A binder for this site on glutaredoxin 2 from Nitrosomonas faces a mixed chemical problem. Exposed leucines and aromatic rings lie among charged side chains, so covering the greasy surface risks stripping water from groups that then need a polar partner.

Target sequence: MNNRAELRKLIVYGREGCHLCEDMIASLGDLQKEFRFEFVVINIDKDENLTRLYNERVPVLFAVKEKKELCHYFLDLEAFNAYLA

Starting antibody Fv: VH: EVQLLESGGGLVQPGGSLRLSCAASGFTFSDYVMSWVRQAPGKGLEWVSSIMPGTGATYYADSVKGRFTISRDNSKNTLYLQMNSLRAEDTAVYYCARLGLGKSAGAYAFDVWGQGTTVTVSS VL: QAVLTQPASLSASPGASASLTCTLRSGLNVRFFLIYWYQQKPGSPPQYLLRYYSDGFKQQGSGVPSRFSGSKDASANAGILLISGLQSEDEADYYCMIRRKGSWVFGGGTKLTVL

This is the structural model for those sequences.
Amino acid sequence: MNNRAELRKLIVYGREGCHLCEDMIASLGDLQKEFRFEFVVINIDKDENLTRLYNERVPVLFAVKEKKELCHYFLDLEAFNAYLA
Amino acid sequence: EVQLLESGGGLVQPGGSLRLSCAASGFTFSDYVMSWVRQAPGKGLEWVSSIMPGTGATYYADSVKGRFTISRDNSKNTLYLQMNSLRAEDTAVYYCARLGLGKSAGAYAFDVWGQGTTVTVSS
Amino acid sequence: QAVLTQPASLSASPGASASLTCTLRSGLNVRFFLIYWYQQKPGSPPQYLLRYYSDGFKQQGSGVPSRFSGSKDASANAGILLISGLQSEDEADYYCMIRRKGSWVFGGGTKLTVL
């Protein structure tokens, strides 16, 4: 459901064919049922700067406003919950 | 149909070396995080090491760091554990395990295990 | 101080329920951890049972009977594996696991005896 107020926003940096990326994305979708946040998925292969930064690290969960990485490879629920607290 | 088969265990003296192998079949080996988990006689489970797909980044338990090296050969669907400077406390059954992926059952769990190979370190 | 503590043994009667605990050490909050559970029968490798974070974020392993379920006891800082309708085949060792700081950490295991 669309929320009208600004919510915490996250980015998943990933790529096509990345099974760890698919798992993180699916988990975040399930967590939206319990937590209020938005996320978008960005394919790093569409941007040379993103590829340079993240080629060895996908998937990366990134907090937009705080401009920081929360975790990479695996969803870190301890870090995720601390961020949303 | 998904199978993991370990080999290379045996009896070795302290300070010795062994190389374990794990042959994988029934799945796309190169897509998965692969791991070694060990169990000392009459004791619980202890994670030893993991290796990522793609990047090949490696992770080790503190108890084996610097002595053990995990590697993989995706062309042979085989996982390896090179064990050096072996100690009595390394005596265990060593299991090859696959870390589950995706949206289905087993994601981030060790969802497929081999039967294990026994390493005995004894003088 | 162990990261995860499980009682060494537990006994229960056929048809009853068993509640297996996995207590996180002081400084960790079970509310923020995904708790994995494994069953190991004598002479066999472990088998994945289920994982539990919350009622909205949990997963049953493939082929695992619904009489196995996960929960948490926040006041005890513990993950719980509940086995209802105990059968003789449920006699096994049970391990909890978490992922933390790049590592996978197992509890010491509980031997469940079905008398």
């Amino acid at each position: 459901m669309n929320n009208r107020a600004e919510l915490r926003k996250l980015i998943v940096y990933g790529r096509e064919g990345c099974h760890l990326c698919e798992d993180m994305i699916a988990s975040l979708g399930d967590l939206q049922k319990e937590f209020r946040f938005e996320f978008v998925v960005i394919n790093i292969d569409k941007d040379e700067n993103l590829t340079r930064l993240y080629n060895e690290r996908v998937p990366v969960l990134f907090a937009v406003k705080e401009k920081k990485e929360l975790c990479h490879y695996f969803l870190d629920l301890e870090a995720f919950n601390a961020y949303l607290a | 149909e998904v199978q993991l088969l370990e080999s290379g265990g045996g009896l070795v003296q302290p300070g010795g070396s062994l190389r374990l192998s794990c042959a994988a079949s029934g799945f796309t080996f190169s897509d998965y995080v692969m791991s070694w988990v060990r169990q000392a006689p009459g004791k619980g489970l202890e994670w030893v090491s993991s290796i990522m797909p793609g990047t090949g980044a490696t992770y080790y338990a503190d108890s084996v760091k610097g002595r053990f090296t995990i590697s993989r050969d995706n062309s042979k669907n085989t996982l390896y554990l090179q064990m050096n400077s072996l100690r009595a406390e390394d005596t265990a059954v060593y299991y090859c395990a696959r870390l589950g992926l995706g949206k289905s059952a087993g994601a981030y769990a060790f969802d497929v295990w081999g039967q294990g190979t026994t390493v005995t370190v004894s003088s | 101080q162990a990261v995860l503590t499980q009682p060494a043994s537990l006994s229960a009667s056929p048809g009853a329920s068993a509640s297996l605990t996995c207590t996180l050490r002081s400084g960790l909050n079970v509310r923020f951890f995904l708790i994995y559970w494994y069953q190991q029968k004598p002479g066999s490798p472990p088998q994945y049972l289920l994982r539990y974070y919350s009622d909205g974020f949990k997963q049953q392993g493939s082929g695992v009977p619904s009489r196995f379920s996960g929960s948490k006891d926040a006041s005890a800082n513990a993950g719980i594996l509940l086995i209802s309708g105990l059968q003789s085949e449920d006699e096994a060792d049970y391990y909890c696991m978490i992922r933390r700081k790049g590592s996978w950490v197992f509890g010491g295991g509980t031997k469940l005896t079905v008398l």

The structures here are predicted, and every binding outcome is computed from them rather than measured. Numbering runs sequentially along each chain. Antibody residues are marked heavy or light, and all others belong to the target. Each design is made from, and compared with, the best so far, called the working design.

Q: What happens with heavy V33F and light F57A? Heavy Val33, in CDR-H1, rests on the target's Leu20, while light Phe57, in CDR-L2, covers Ser27, Asp30, Leu31 and Leu77.

A: The design ranks far lower, and no reliable bound structure emerges. Losing a broad aromatic contact could be responsible, as could crowding near Leu20.

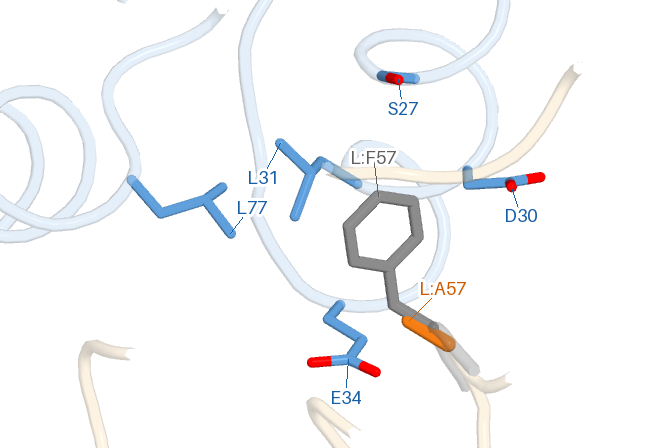
Light F57A is shown with the old side chain gray, the new one orange, and target Ser27, Asp30, Leu31, Glu34 and Leu77 blue. The close-ups each come from a single predicted structure, whose polar contacts are dashed; a bond that most other predictions lack is treated as absent in the text.

Q: How do heavy A107P and light S54H fare? Heavy Ala107, in CDR-H3, grazes Asp23, and light Ser54, in CDR-L2, hydrogen-bonds to Glu34.

A: A large loss is predicted. The model cannot place the antibody with confidence, so the cause is uncertain. Proline restricts a loop's backbone, and histidine may not fit where a small hydroxyl meets Glu34.

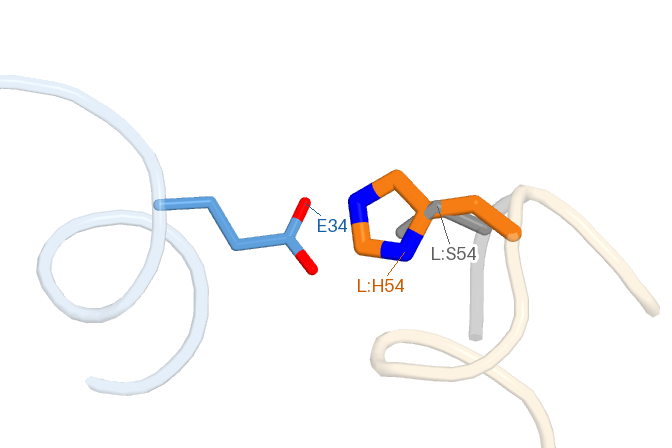
Light S54H is shown beside target Glu34.

Q: What about heavy T55K with light S54R? Heavy Thr55, in CDR-H2, lies against Glu56, and light Ser54 bonds to Glu34.

A: The pair is expected to reduce affinity. With no dependable complex, new contacts cannot be read. Putting positive charges near acids is apparently not enough, perhaps because long, flexible side chains are costly to hold in place.

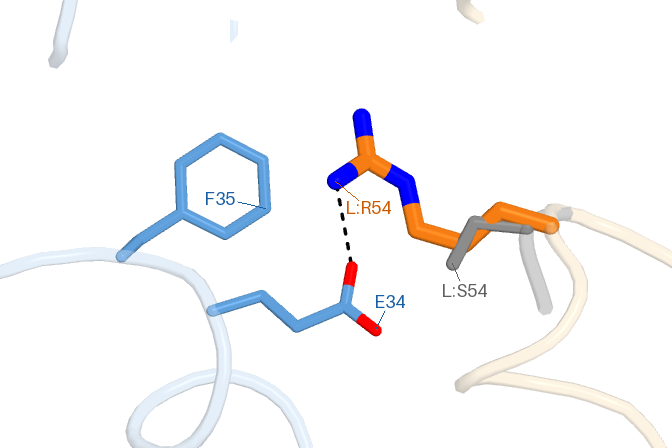
Light S54R appears with target Glu34 and Phe35.

Q: What follows from heavy L101H and light F32I? Heavy Leu101, in CDR-H3, touches His19, and light Phe32, in CDR-L1, touches Asn81.

A: A large predicted gain makes this the working design. Heavy His101 nestles against His19, Glu22 and Asp23, hydrogen-bonding to the backbone of the first and to both acids. Light Ile32 reaches Glu78 as well as Asn81, although light Gly56 loses a backbone bond to Glu34. A polar ring plausibly suits the acidic helix better than leucine does, but either edit could contribute.

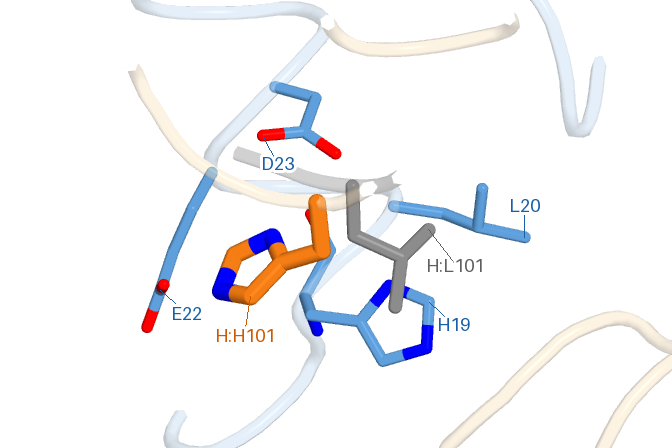
Heavy L101H is drawn with target His19, Leu20, Glu22 and Asp23.

Q: How does heavy V33F/Y108W compare? Heavy Val33 now contacts Leu20 and Phe74. Heavy Tyr108, in CDR-H3, lies against Phe74 and Leu75 and hydrogen-bonds to the Leu75 backbone.

A: It is predicted to be very damaging. Heavy Phe33 keeps the same partners, but heavy Trp108 leaves Leu75 for Leu20 and Asp23 while retaining Phe74. Heavy Met52 loses Phe74, and heavy His101 loses Glu22, suggesting that the added bulk displaces neighbours.

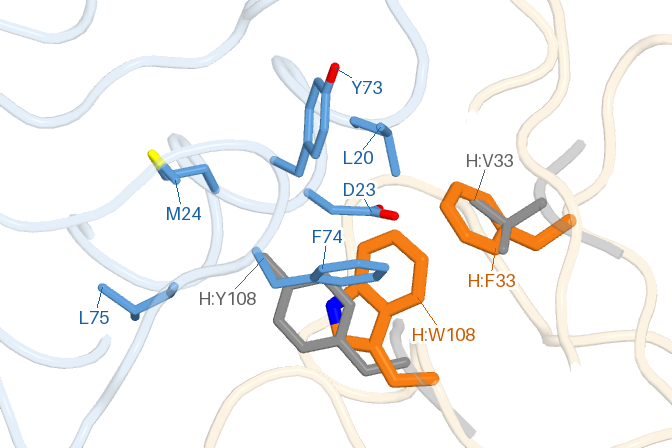
Heavy V33F/Y108W is shown among target Leu20, Asp23, Phe74 and Leu75.

Q: And heavy Y59H/Y108F? Heavy Tyr59, in CDR-H2, meets Tyr73, while heavy Tyr108 holds Phe74 and Leu75.

A: This design ranks far lower. Heavy His59 still meets Tyr73. Heavy Phe108, lacking a hydroxyl, has no bond to Leu75 and settles against Leu20, Asp23 and Phe74, while heavy His101 loses its bonds to both acids. The thinner polar network may matter, as may the smaller ring beside Tyr73.

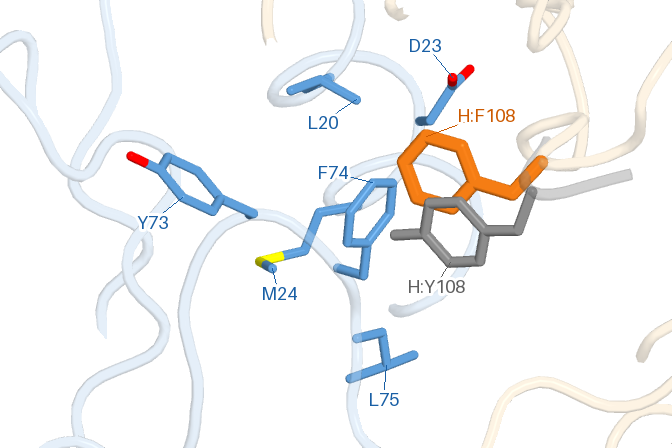
Heavy Y108F appears with target Leu20, Asp23, Phe74 and Leu75.

Q: What do heavy D31W and light Y53W do? Heavy Asp31, in CDR-H1, touches His19 and makes a backbone hydrogen bond with it. Light Tyr53, in CDR-L2, sits against Leu31, Phe35 and Leu77 and bonds to Asn81.

A: They are expected to reduce affinity sharply. Heavy Trp31 touches His19 without the bond, light Trp53 keeps only Phe35 and Leu77, and heavy His101 loses its bonds to the acids. Larger rings seem a poor exchange for these polar contacts.

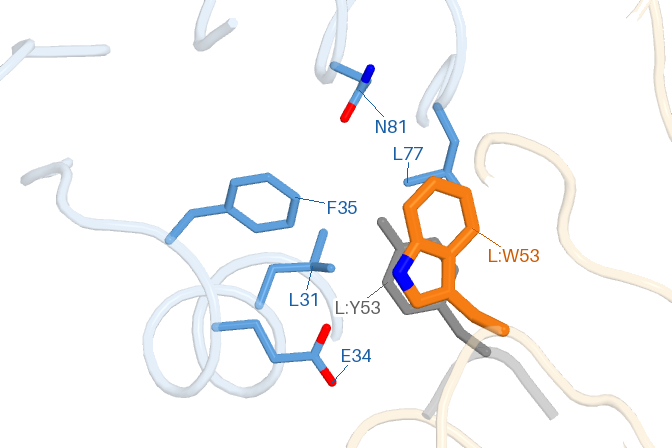
Light Y53W is drawn with target Leu31, Phe35, Leu77 and Asn81.

Q: Where does light L28D/Y53V land? Light Leu28, in CDR-L1, only brushes Glu78, whereas light Tyr53 spans Leu31, Phe35, Leu77 and Asn81.

A: The predicted loss is large. Light Val53 reaches only Leu77, light Asp28 finds no lasting partner, and light Arg100 loses its salt bridge to Glu78. Valine is probably too short to replace tyrosine, and a new acid near Glu78 may add to the cost.

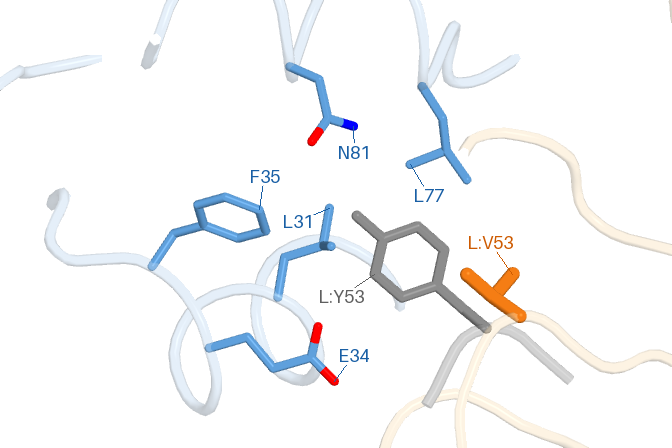
Light Y53V is shown with target Leu31, Phe35, Leu77 and Asn81.

Q: What comes of heavy G54R with light F33S? Heavy Gly54, in CDR-H2, has no consistent target contact, and light Phe33, in CDR-L1, leans on Glu78.

A: The pair is predicted to be advantageous, and both edits enter the working design. The contacts do not explain why. Heavy Arg54 sits near the similarly charged Arg15, light Ser33 makes no stable contact, and the salt bridge from light Arg100 to Glu78 disappears.

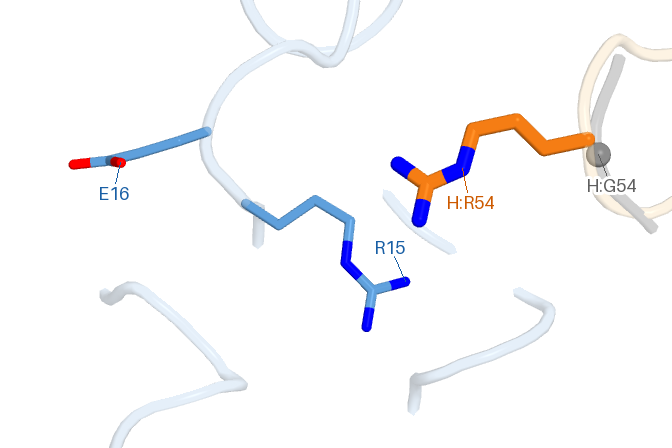
Heavy G54R appears beside target Arg15 and Glu16.

Q: How does heavy M52W/R54Q fare? Heavy Met52, in CDR-H2, lies across Tyr73 and Phe74, and heavy Arg54 is near Arg15.

A: It ranks far lower and yields no trustworthy binding geometry. A flexible methionine may fit the two target rings in a way that rigid tryptophan cannot, though the glutamine's share is unknown.

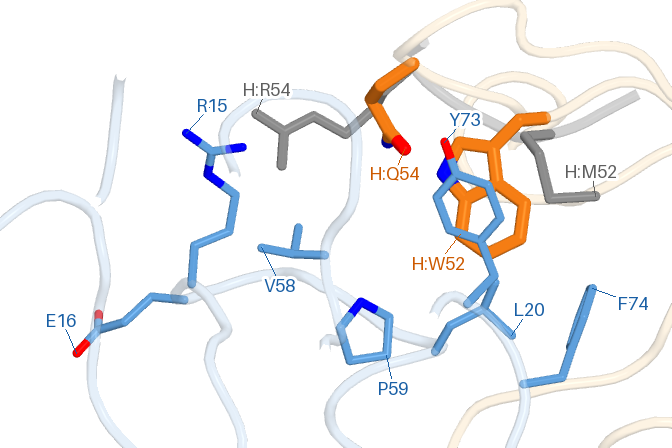
Heavy M52W/R54Q is drawn with target Arg15, Leu20, Tyr73 and Phe74.

Q: What about heavy R54N/T55E, which replaces the arginine near Arg15 and the threonine against Glu56?

A: The edits are predicted to be tolerated, with no clear change, so the working design stays. Heavy Asn54 has no persistent contact, and heavy Glu55 only skims Glu56. This suggests that neither of the replaced side chains is essential.

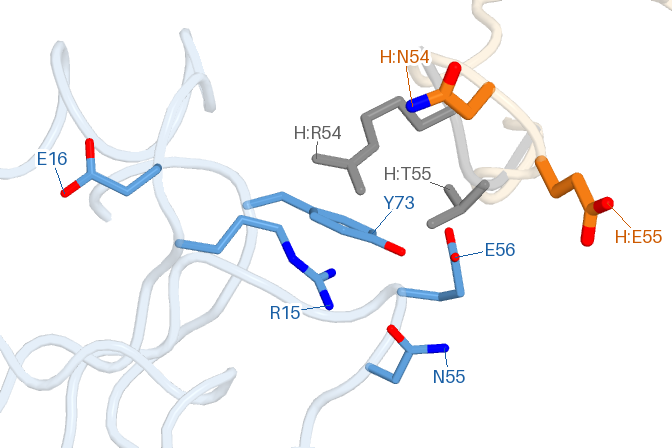
Heavy R54N/T55E is shown with target Arg15, Glu16, Asn55 and Glu56.

Q: What is the effect of heavy Y32F/Y59E? Heavy Tyr32, in CDR-H1, contacts His19, and heavy Tyr59 contacts Tyr73.

A: Predicted affinity falls steeply. Heavy Phe32 lets go of His19, and heavy Glu59 scarcely reaches Tyr73 and Phe74. Light Arg100 regains its salt bridge, but that apparently cannot offset the lost ring contacts.

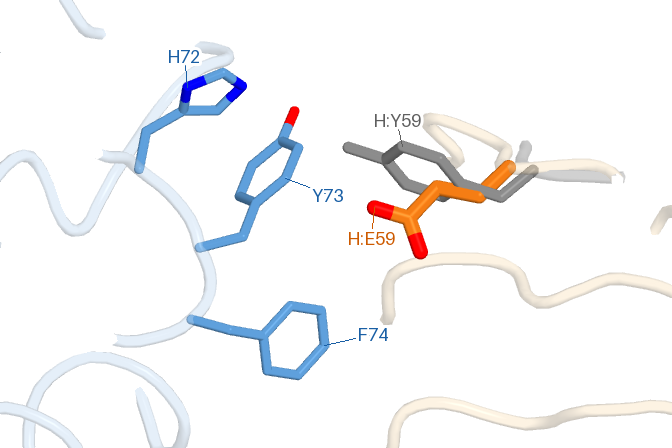
Heavy Y59E appears with target His72, Tyr73 and Phe74.

Q: How do heavy R54W and light L34I compare with the working design? Heavy Arg54 neighbours Arg15, and light Leu34, in CDR-L1, touches Leu77.

A: They are predicted to be highly damaging, and the antibody's placement becomes uncertain. Tryptophan's bulk or isoleucine's branching next to the backbone might distort a loop, but there are no contacts to judge by.

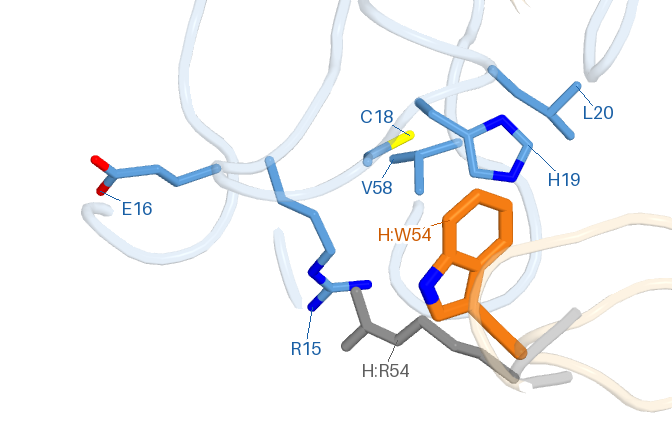
Heavy R54W is drawn with target Arg15, Glu16, His19 and Leu20.

Q: What happens with heavy V33W/T55Y? Heavy Val33 rests on Leu20, and heavy Thr55 on Glu56.

A: The result is a large predicted loss. Heavy Trp33 adds Tyr73 and Phe74, and heavy Tyr55 adds a hydrogen bond to Asn55. However, heavy Met52 loses Phe74, and His19 loses its bond with heavy Asp31 and its contact with heavy Tyr32. The new rings seem to gain contacts at their neighbours' expense.

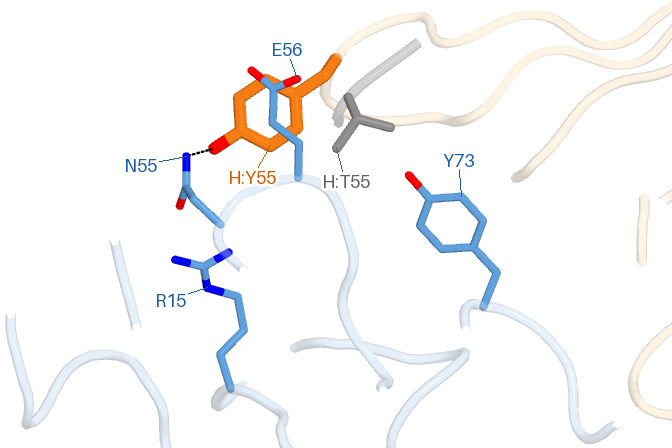
Heavy T55Y is shown with target Arg15, Asn55, Glu56 and Tyr73.

Q: Where do heavy Y108G and light R99Q lead? Heavy Tyr108 now lies against Leu20, Asp23 and Phe74, and light Arg99, in CDR-L3, against Phe74.

A: They are expected to enhance affinity, and both join the working design. Heavy Gly108 hardly meets Asp23, while light Gln99 keeps Phe74. Light Arg100 recovers its salt bridge to Glu78 and light Gly56 gains a backbone bond to Lys33, though heavy His101 slips off Asp23. The tyrosine's bond to Leu75 is already absent before this edit, so removing the ring may cost little and let the light chain settle. The glutamine could equally be responsible.

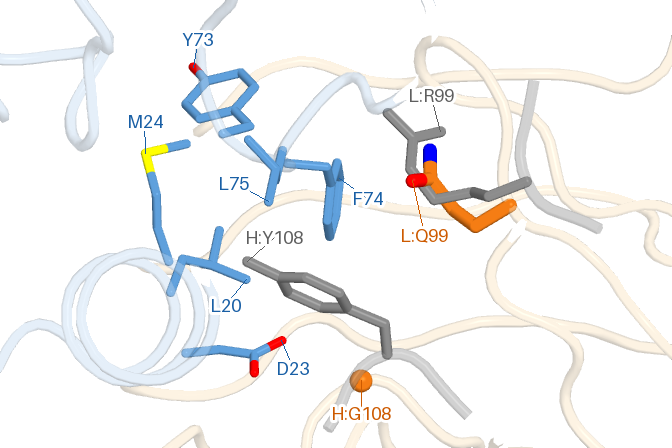
Heavy Y108G and light R99Q appear with target Leu20, Asp23, Phe74 and Leu75.

Q: What does light L34H/Y53R do? Light Leu34 now just brushes Leu77, while light Tyr53 covers Leu31 and Leu77 and bonds to Asn81.

A: The design ranks lower. Light His34 hydrogen-bonds to Ser27, and light Arg53 keeps Leu31 and forms salt bridges with Asp30 and Glu34. It abandons Leu77 and Asn81, however, and light Ser54 loses its bond to Glu34. Surface salt bridges compete with water and may not repay those losses.

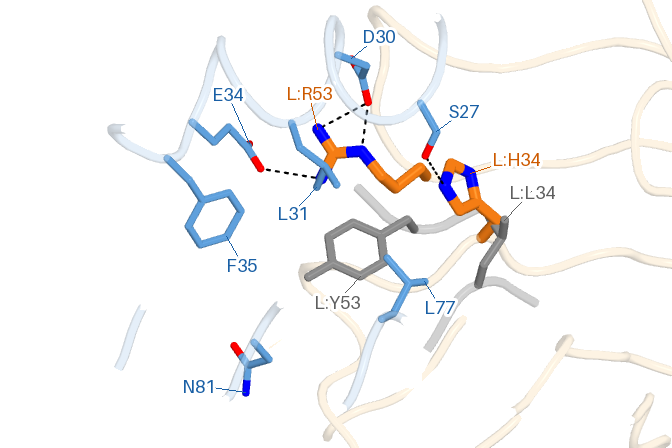
Light L34H/Y53R is drawn with target Ser27, Asp30, Leu31, Glu34, Leu77 and Asn81.

Q: What about heavy D31Q with light R51K? Heavy Asp31 touches His19, and light Arg51, in the framework, grazes Ser27.

A: Predicted affinity is essentially unchanged, and the edits are not kept. Heavy Gln31 hydrogen-bonds to His19 through both backbone and side chain, heavy His101 regains Asp23, and light Lys51 has no regular partner. The new bonds may merely replace bonds to water.

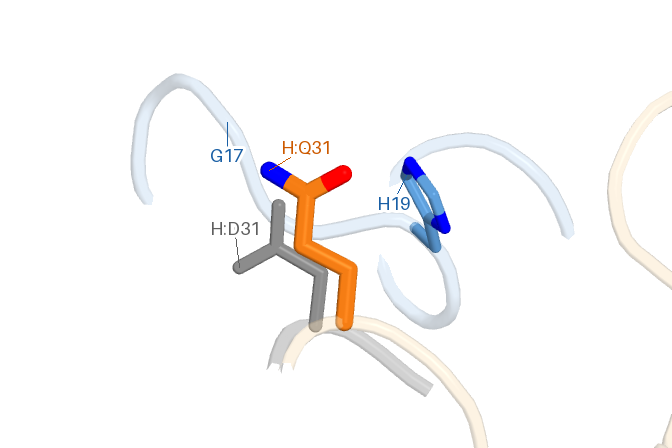
Heavy D31Q is shown beside target Gly17 and His19.

Q: How does heavy A57W/K103R fare? Heavy Ala57, in CDR-H2, has only a glancing contact with Tyr73, as heavy Lys103, in CDR-H3, has with Glu22.

A: It ranks about level, leaving the working design in place. Heavy Trp57 lies against Tyr73, and heavy Arg103 forms a salt bridge with Glu22. There seems to be room for both, but the added contacts bring no clear predicted benefit.

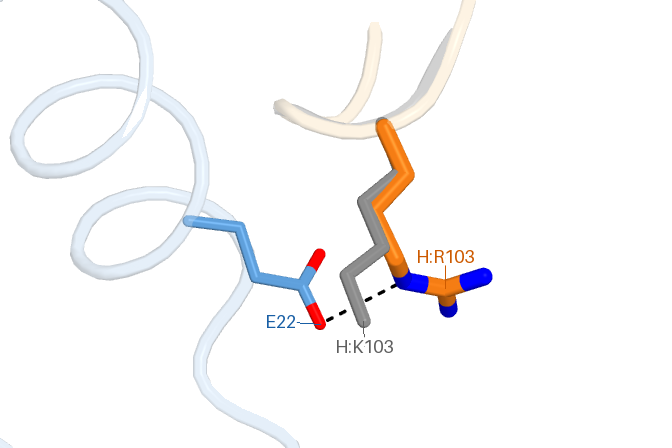
Heavy K103R appears with target Glu22.

The best design overall carries heavy G54R/L101H/Y108G and light F32I/F33S/R99Q. It ranks far higher than the start, and its interface is predicted with confidence.

Its sequence: VH: EVQLLESGGGLVQPGGSLRLSCAASGFTFSDYVMSWVRQAPGKGLEWVSSIMPRTGATYYADSVKGRFTISRDNSKNTLYLQMNSLRAEDTAVYYCARLGHGKSAGAGAFDVWGQGTTVTVSS VL: QAVLTQPASLSASPGASASLTCTLRSGLNVRISLIYWYQQKPGSPPQYLLRYYSDGFKQQGSGVPSRFSGSKDASANAGILLISGLQSEDEADYYCMIQRKGSWVFGGGTKLTVL

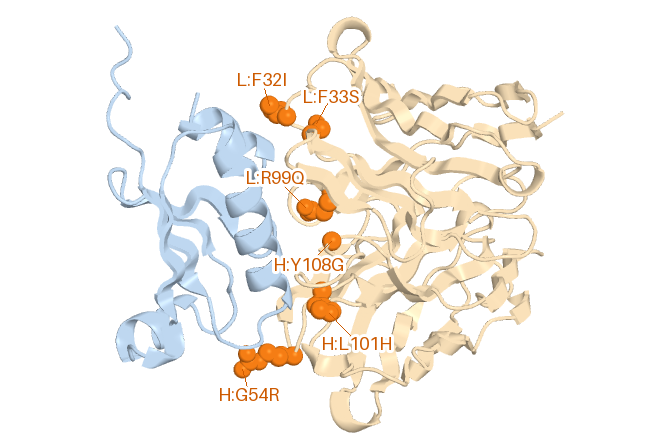
The whole final complex is shown with the target pale blue, the binder pale orange, and side chains that differ from the start as orange spheres.

The predictions favor a binder that surrounds the target's Tyr73 and Phe74 with mostly hydrophobic side chains: heavy Met52, Tyr59 and Leu99, and light Trp104, joined by light Gln99. Around His19 and Leu20 they favor heavy Tyr32, a compact heavy Val33 and a polar ring at heavy 101, while heavy 31 accepts aspartate or glutamine. The one large predicted gain pairs heavy His101 with light Ile32, which lies against Glu78 and Asn81.

Across Leu31 and Leu77, the preferred arrangement keeps the rings of light Tyr53 and light Phe57, edged by polar links from light Tyr53 to Asn81, from the small light Ser54 to Glu34 and, less critically, from light Arg100 to Glu78. Heavy 108 needs no ring, at least alongside light Gln99.

The predictions disfavor designs that put large aromatics at heavy 33, 52 or 54, or that replace heavy Tyr59 or light Tyr53, Ser54 or Phe57. Because the edits come in pairs, each of these preferences is an inference. In general, they argue against extra bulk or new salt bridges that come at the cost of established contacts.